Q: The target is prophage minor tail protein Z (GPZ).

Target sequence: MITSDAREFKQAAIAVKKIAQRAPRAVNRAFKRTGQRLQTLAVQEVRKEYLIRAGDVRKYGNLRLTQTNDELVFRSKGQNIRLIKFKTTPTRPVKRRPKTLKAAVKRGNKKPISGAFVQNMRNSSLGVYRRTGKSRLPIEQLYGPGVPIMLNSAKIRDKLQIEMTKKLEERLTHEMDRAMKEAGFN

Starting minibinder: MKEKEAQRFFTLTNFGASLILMYGDDEEKTKKFVRKFSKKEFGEDVSDDEIDKIYRVGKKYAKKR

Predicted complex (target, then binder):
Amino acid sequence: MITSDAREFKQAAIAVKKIAQRAPRAVNRAFKRTGQRLQTLAVQEVRKEYLIRAGDVRKYGNLRLTQTNDELVFRSKGQNIRLIKFKTTPTRPVKRRPKTLKAAVKRGNKKPISGAFVQNMRNSSLGVYRRTGKSRLPIEQLYGPGVPIMLNSAKIRDKLQIEMTKKLEERLTHEMDRAMKEAGFN
Amino acid sequence: MKEKEAQRFFTLTNFGASLILMYGDDEEKTKKFVRKFSKKEFGEDVSDDEIDKIYRVGKKYAKKR
Repeated sequence: MITSDAREFKQAAIAVKKIAQRAPRAVNRAFKRTGQRLQTLAVQEVRKEYLIRAGDVRKYGNLRLTQTNDELVFRSKGQNIRLIKFKTTPTRPVKRRPKTLKAAVKRGNKKPISGAFVQNMRNSSLGVYRRTGKSRLPIEQLYGPGVPIMLNSAKIRDKLQIEMTKKLEERLTHEMDRAMKEAGFN
Repeated sequence: MKEKEAQRFFTLTNFGASLILMYGDDEEKTKKFVRKFSKKEFGEDVSDDEIDKIYRVGKKYAKKR
């Protein structure tokens, strides 16, 4: 004997059968689009606070949306970035070195660095260097923060968390609207 | 959220929305059917917190239609 509940359950189950078969791809699309948005936003938000080119944030940031246990996690991995990749004055080697090099890593935070200079050193790329003592050698290359550090500022981290939640909801809603239309619910 | 959990949540919320669109917004009936469907389709029970969320999201999508 079939009850009203059993009939209604089966009818609803049939209606969503196609949706259930397509859920893996729909969720994957939502996750992928969310990750792409977060990469773009991360670059934009870093550049609001840090004087670094968008290309260098992407190149050295290794920005990924990953799944860990029960959480989506937006992560960056990378070492500190050579100071030359930020705003420096001068940006190239000069014949007459000033006593200081001016560098701005964060916007509005321009600082003189005593004894620093721009140079190409032995097969290495262009960089900002400084002597470690009074002697001509040894010298050290100077670095600004890496992308993981720049993303870990409270201001940027909070914005990324809000956008991840918002964008994932938007993309899942879009996929649900598609699925409902395909199942015949206009 | 893990991918399989997201897929299950996606399917269960669409099932809940479909129930509401087909038979009206009966919260207890909708939750009962979603729990039955989850056990039958995924072999998993639905926690009390999860069923509340599924119902709320499913209802939201049903109202948009």

A: Every structure and outcome here is a computed prediction, not a laboratory measurement.

Q: Is the binder substitution F10->E beneficial, detrimental or neutral?

A: It is predicted to be strongly detrimental. F10, on the binder's first helix, nestles among target I19, A23, A26, E175, M176 and A179. With glutamate, the binder cannot be placed reliably, probably because a negative charge suits neither the hydrophobic patch nor nearby E175. The starting design remains the current lead.

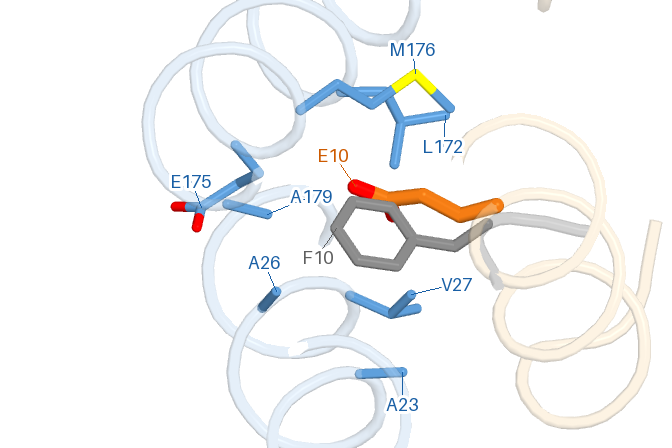
Binder F10->E overlaid on the earlier pose, with the old side chain gray, the new one orange and target residues including A23, E175 and M176 blue. Only one of the repeated predictions is pictured each time, with dashes for its possible hydrogen bonds; the text counts only contacts that most of the models share.

Q: How does F33->L affect recognition of the target?

A: Predicted recognition suffers. F33, on the binder's second helix, lies against target D5, E8 and F9. Leucine leaves the binding arrangement uncertain, so this design may need the ring's broader surface. F33 stays.

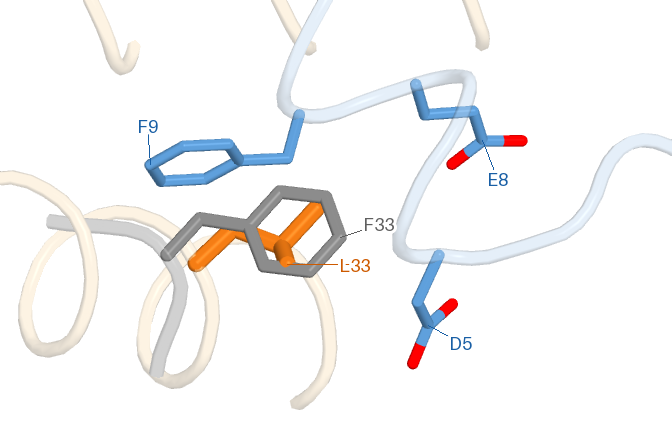
Binder F33->L beside target D5, E8 and F9.

Q: Assume K2->S is introduced. Is binding predicted to drop?

A: No, it's predicted to rise. Both residues touch target D70 from the binder's opening loop, and elsewhere binder R65 loses its hydrogen bond to the backbone of target F185. These contacts don't explain the gain. The current lead now carries S2.

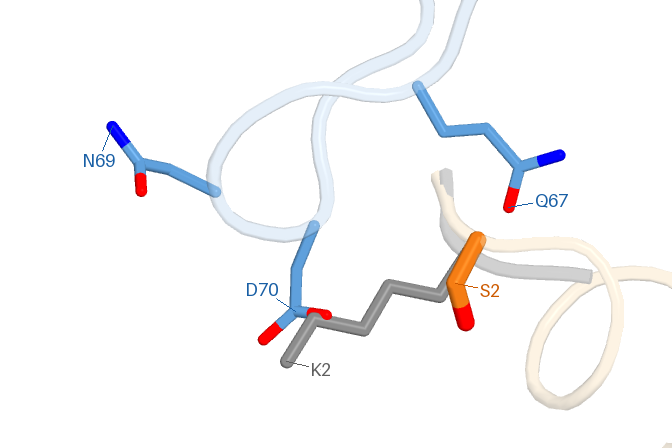
Binder K2->S near target Q67, N69 and D70.

Q: Which label fits Y23->R: beneficial, detrimental or neutral?

A: Detrimental, by a large predicted margin. Binder Y23, on the first helix, rests on target E8 and hydrogen-bonds to its backbone and to target Q11. Arginine yields no dependable complex, suggesting that a positive charge near E8 cannot replace the tyrosine's fit.

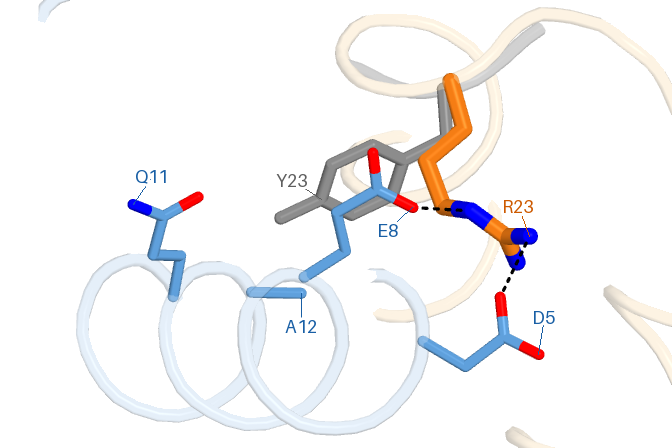
Binder Y23->R with target D5, E8, Q11 and A12.

Q: What does Y23->K do to recognition?

A: Modelled recognition suffers badly. With lysine replacing the ring that meets target E8 and Q11, the binder's placement is again unresolved. A flexible, charged chain seems a poor substitute, so Y23 stays.

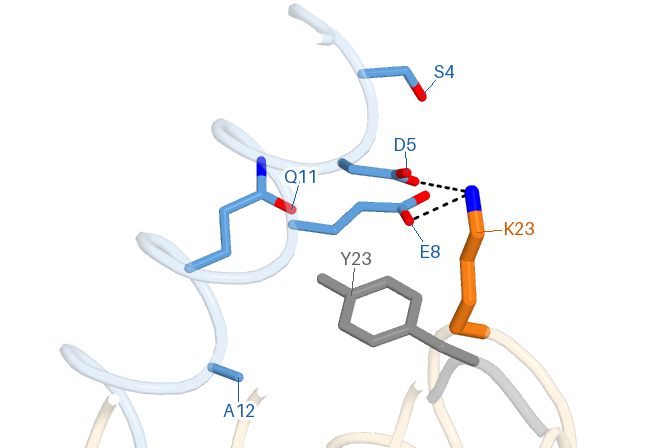
Binder Y23->K with target residues including E8, Q11 and A12.

Q: Suppose F15->R + Y61->E are introduced. Does predicted binding fall?

A: Yes, steeply. On the binder's first helix, F15 contacts target F9, A12, A13 and V16. On its third, Y61 contacts target M176, D177 and M180, hydrogen-bonding to D177. No convincing complex emerges, and the pair is dropped. Charges on these largely hydrophobic surfaces are a plausible cause, but neither substitution can be blamed alone.

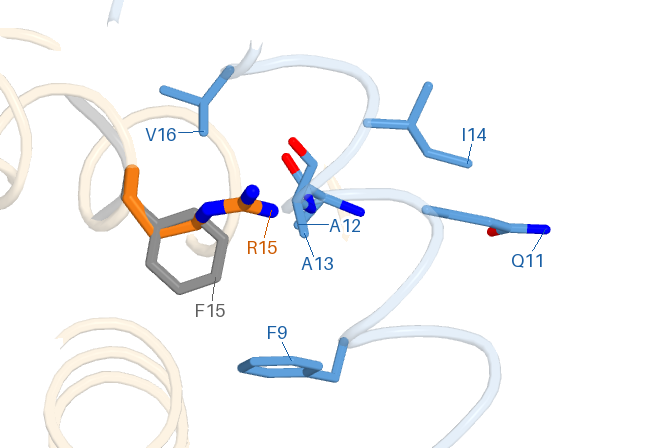
Binder F15->R overlaid on the earlier pose, near target F9, A12, A13 and V16.

Q: How would you classify Y23->A?

A: As strongly detrimental in the prediction. Alanine lacks the ring and hydroxyl that tyrosine presents to target E8 and Q11, and the binder has no clear docking position. Since alanine is uncharged, losing tyrosine itself probably matters. The current lead is unchanged.

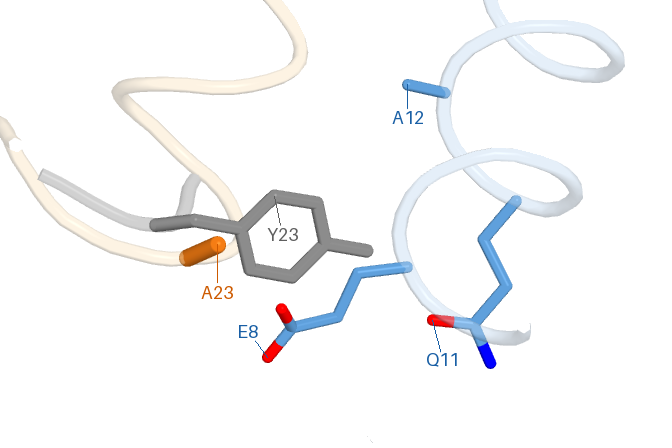
Binder Y23->A facing target E8, Q11 and A12.

Q: How well does the binder recognise the target with T11->I + K40->E?

A: Predicted recognition improves. On the binder's first helix, T11 touches target A20, while isoleucine also reaches A23. On the second, position 40 keeps its contact with target F9. Binder R65 also settles against target F185 and regains the hydrogen bond to its backbone. Nonpolar isoleucine plausibly suits the alanines, though the credit belongs to the pair. Both join the current lead.

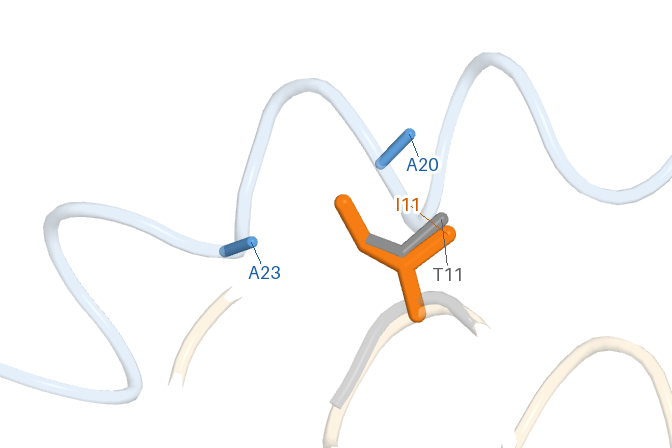
Binder T11->I beside target A20 and A23.

Q: With F10->A + F15->N, is binding expected to drop?

A: Yes, it's expected to drop sharply. This removes the binder rings facing the target patches around A23 and M176, and around F9 and V16, and no trustworthy arrangement remains. Lost hydrophobic packing is the likely reason, with each substitution's share unknown. Both phenylalanines stay.

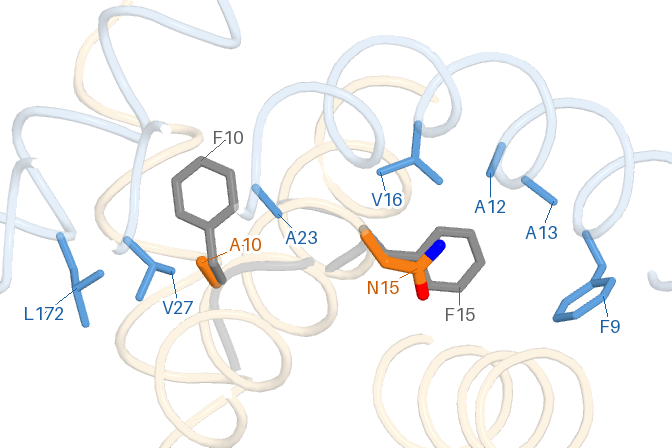
Binder F10->A + F15->N overlaid on the earlier pose, near target F9, V16, A23 and V27.

Q: Is A6->D beneficial, detrimental or neutral?

A: Its computed effect is severely detrimental. A6, on the binder's first helix, sits against target V27 and F31. Aspartate leaves the complex ill-defined, presumably because it forces a larger, charged group against nonpolar side chains. A6 is retained.

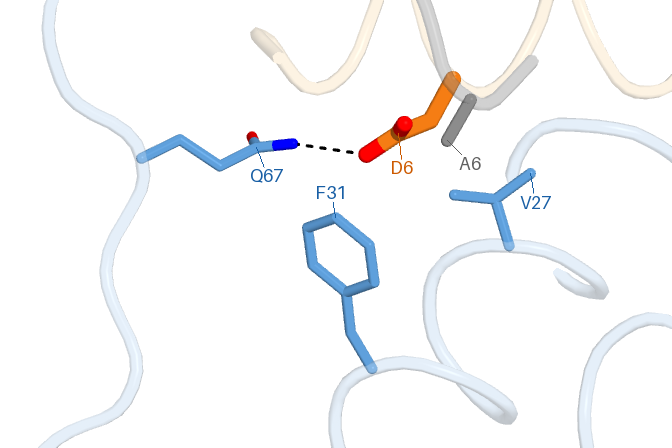
Binder A6->D with target V27, F31 and Q67.

Q: What happens to recognition with M1->K + A17->Q?

A: It is predicted to suffer greatly. In the binder's opening loop, M1 only grazes target F31, D70, L72 and L168, whereas K1 makes a backbone-to-backbone hydrogen bond with D70. On the first helix, A17 has no consistent partner, but Q17 reaches target M180. Binder Y61 trades target M180 for T173, and binder R65 loses its hold on target F185. Glutamine may displace Y61, although its effect isn't separable from lysine's. Neither is kept.

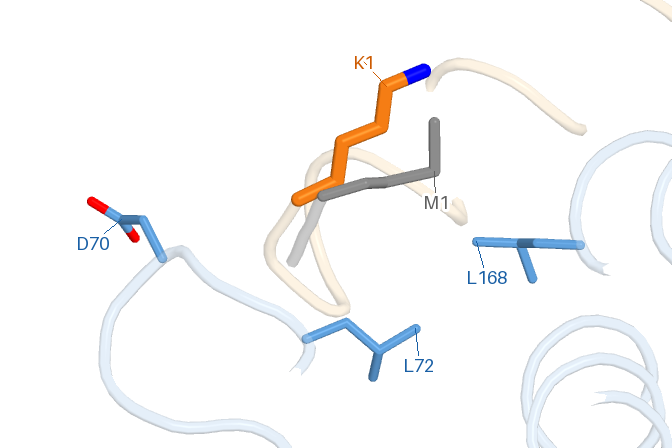
Binder M1->K near target D70, L72 and L168.

Q: Assume the binder takes F9->Y. Is binding predicted to weaken?

A: No, it's predicted to strengthen. This first-helix phenylalanine only brushes target L172, while tyrosine packs against it, which may explain the gain. Elsewhere, binder N14 gains contact with target M180, while binder T13 and R65 lose packing against target M176 and F185, respectively. Y9 enters the current lead.

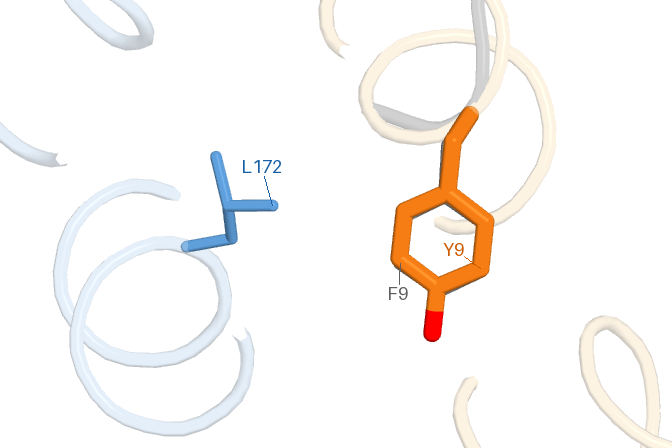
Binder F9->Y beside target L172.

Q: Which label does Y23->I get?

A: Detrimental, according to the prediction. Isoleucine still touches target E8 but loses the hydrogen bonds to its backbone and to Q11. Binder M22 also parts from target F185, and binder Y61 loses its hydrogen bond to target D177. Nonpolar bulk apparently replaces only part of tyrosine's contribution, so Y23 remains.

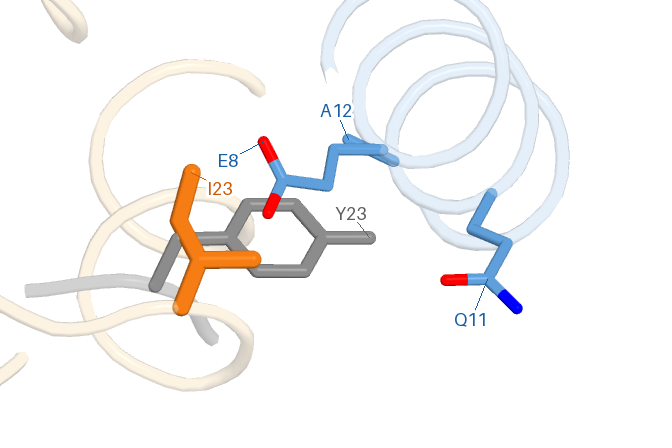
Binder Y23->I facing target E8, Q11 and A12.

Q: How does Y61->L change recognition?

A: Modelled recognition improves. Leucine keeps contact with target M176 and D177, giving up M180 and the hydrogen bond to D177. Binder Y9 now touches target E169 and M176 and hydrogen-bonds to E169, while binder N14 and M22 lose target M180 and F185, respectively. The smaller side chain may let the interface settle in Y9's favor. The current lead takes L61.

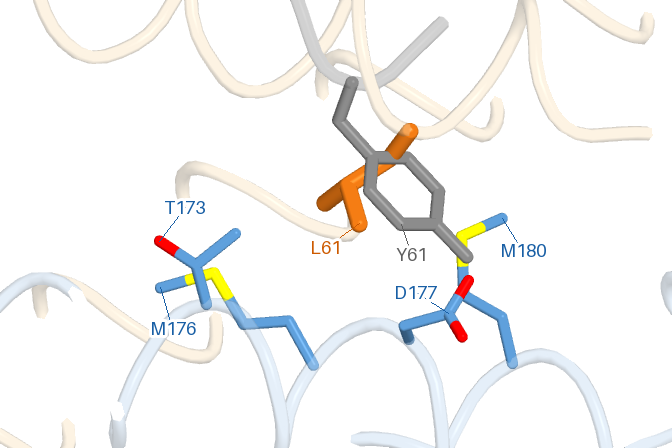
Binder Y61->L with target T173, M176, D177 and M180.

Q: If F33->L is introduced into this lead, is binding predicted to drop?

A: No, it's predicted to stay about level. Leucine keeps target F9 but loses D5 and E8. Binder M22 gains target A15, and binder Y23 loses its hydrogen bond to the target E8 backbone. Since the same substitution hurts the starting design, the ring's importance seems to depend on the surrounding interface. The current lead keeps F33.

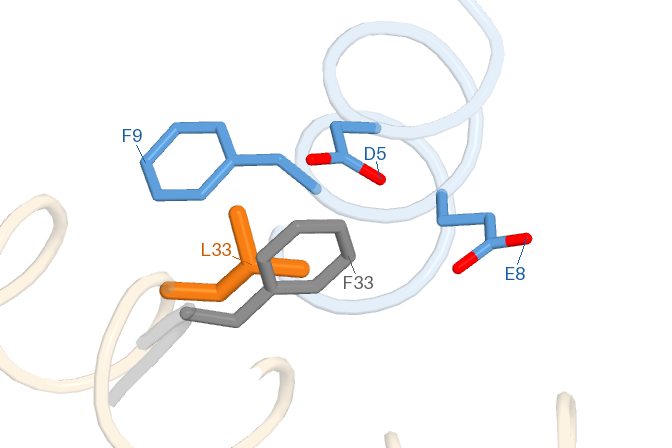
Binder F33->L in the later design, beside target D5, E8 and F9.

Q: Which design ranks highest overall?

A: The one carrying K2->S + F9->Y + T11->I + K40->E + Y61->L, which is predicted to bind far better than the start.

Its sequence: MSEKEAQRYFILTNFGASLILMYGDDEEKTKKFVRKFSKEEFGEDVSDDEIDKIYRVGKKLAKKR

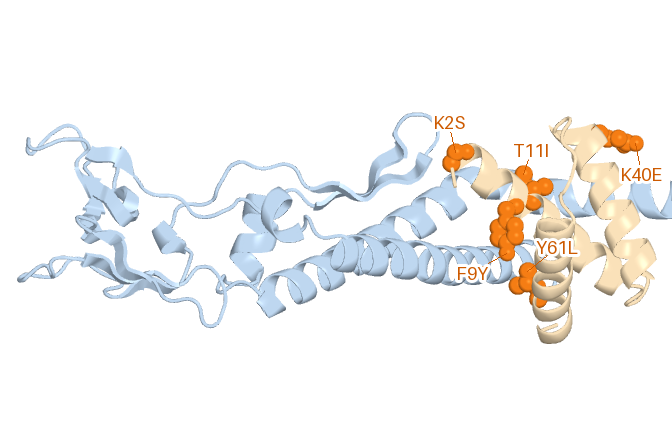
The final complex, with the target pale blue, the binder pale orange and side chains that differ from the start as orange spheres.

Q: What does this target want from a binder?

A: The predictions favor a largely hydrophobic first helix laid against the target's helices. That means small A6 against target V27 and F31, aromatic F10 among target I19, A23 and M176, and Y9 reaching target L172 and E169. Binder F15 and I11 also appear to suit their nonpolar patches, though that evidence comes from paired substitutions. At binder position 23, tyrosine combines packing and hydrogen bonding around target E8 and Q11, and outranks arginine, lysine, alanine and isoleucine.

Elsewhere on the binder, the predictions favor serine at 2 and leucine at 61, with phenylalanine the safer choice at 33. They argue against acidic residues at 6 or 10, stripping the rings from 10 and 15 together, and pairing R15 with E61 or K1 with Q17.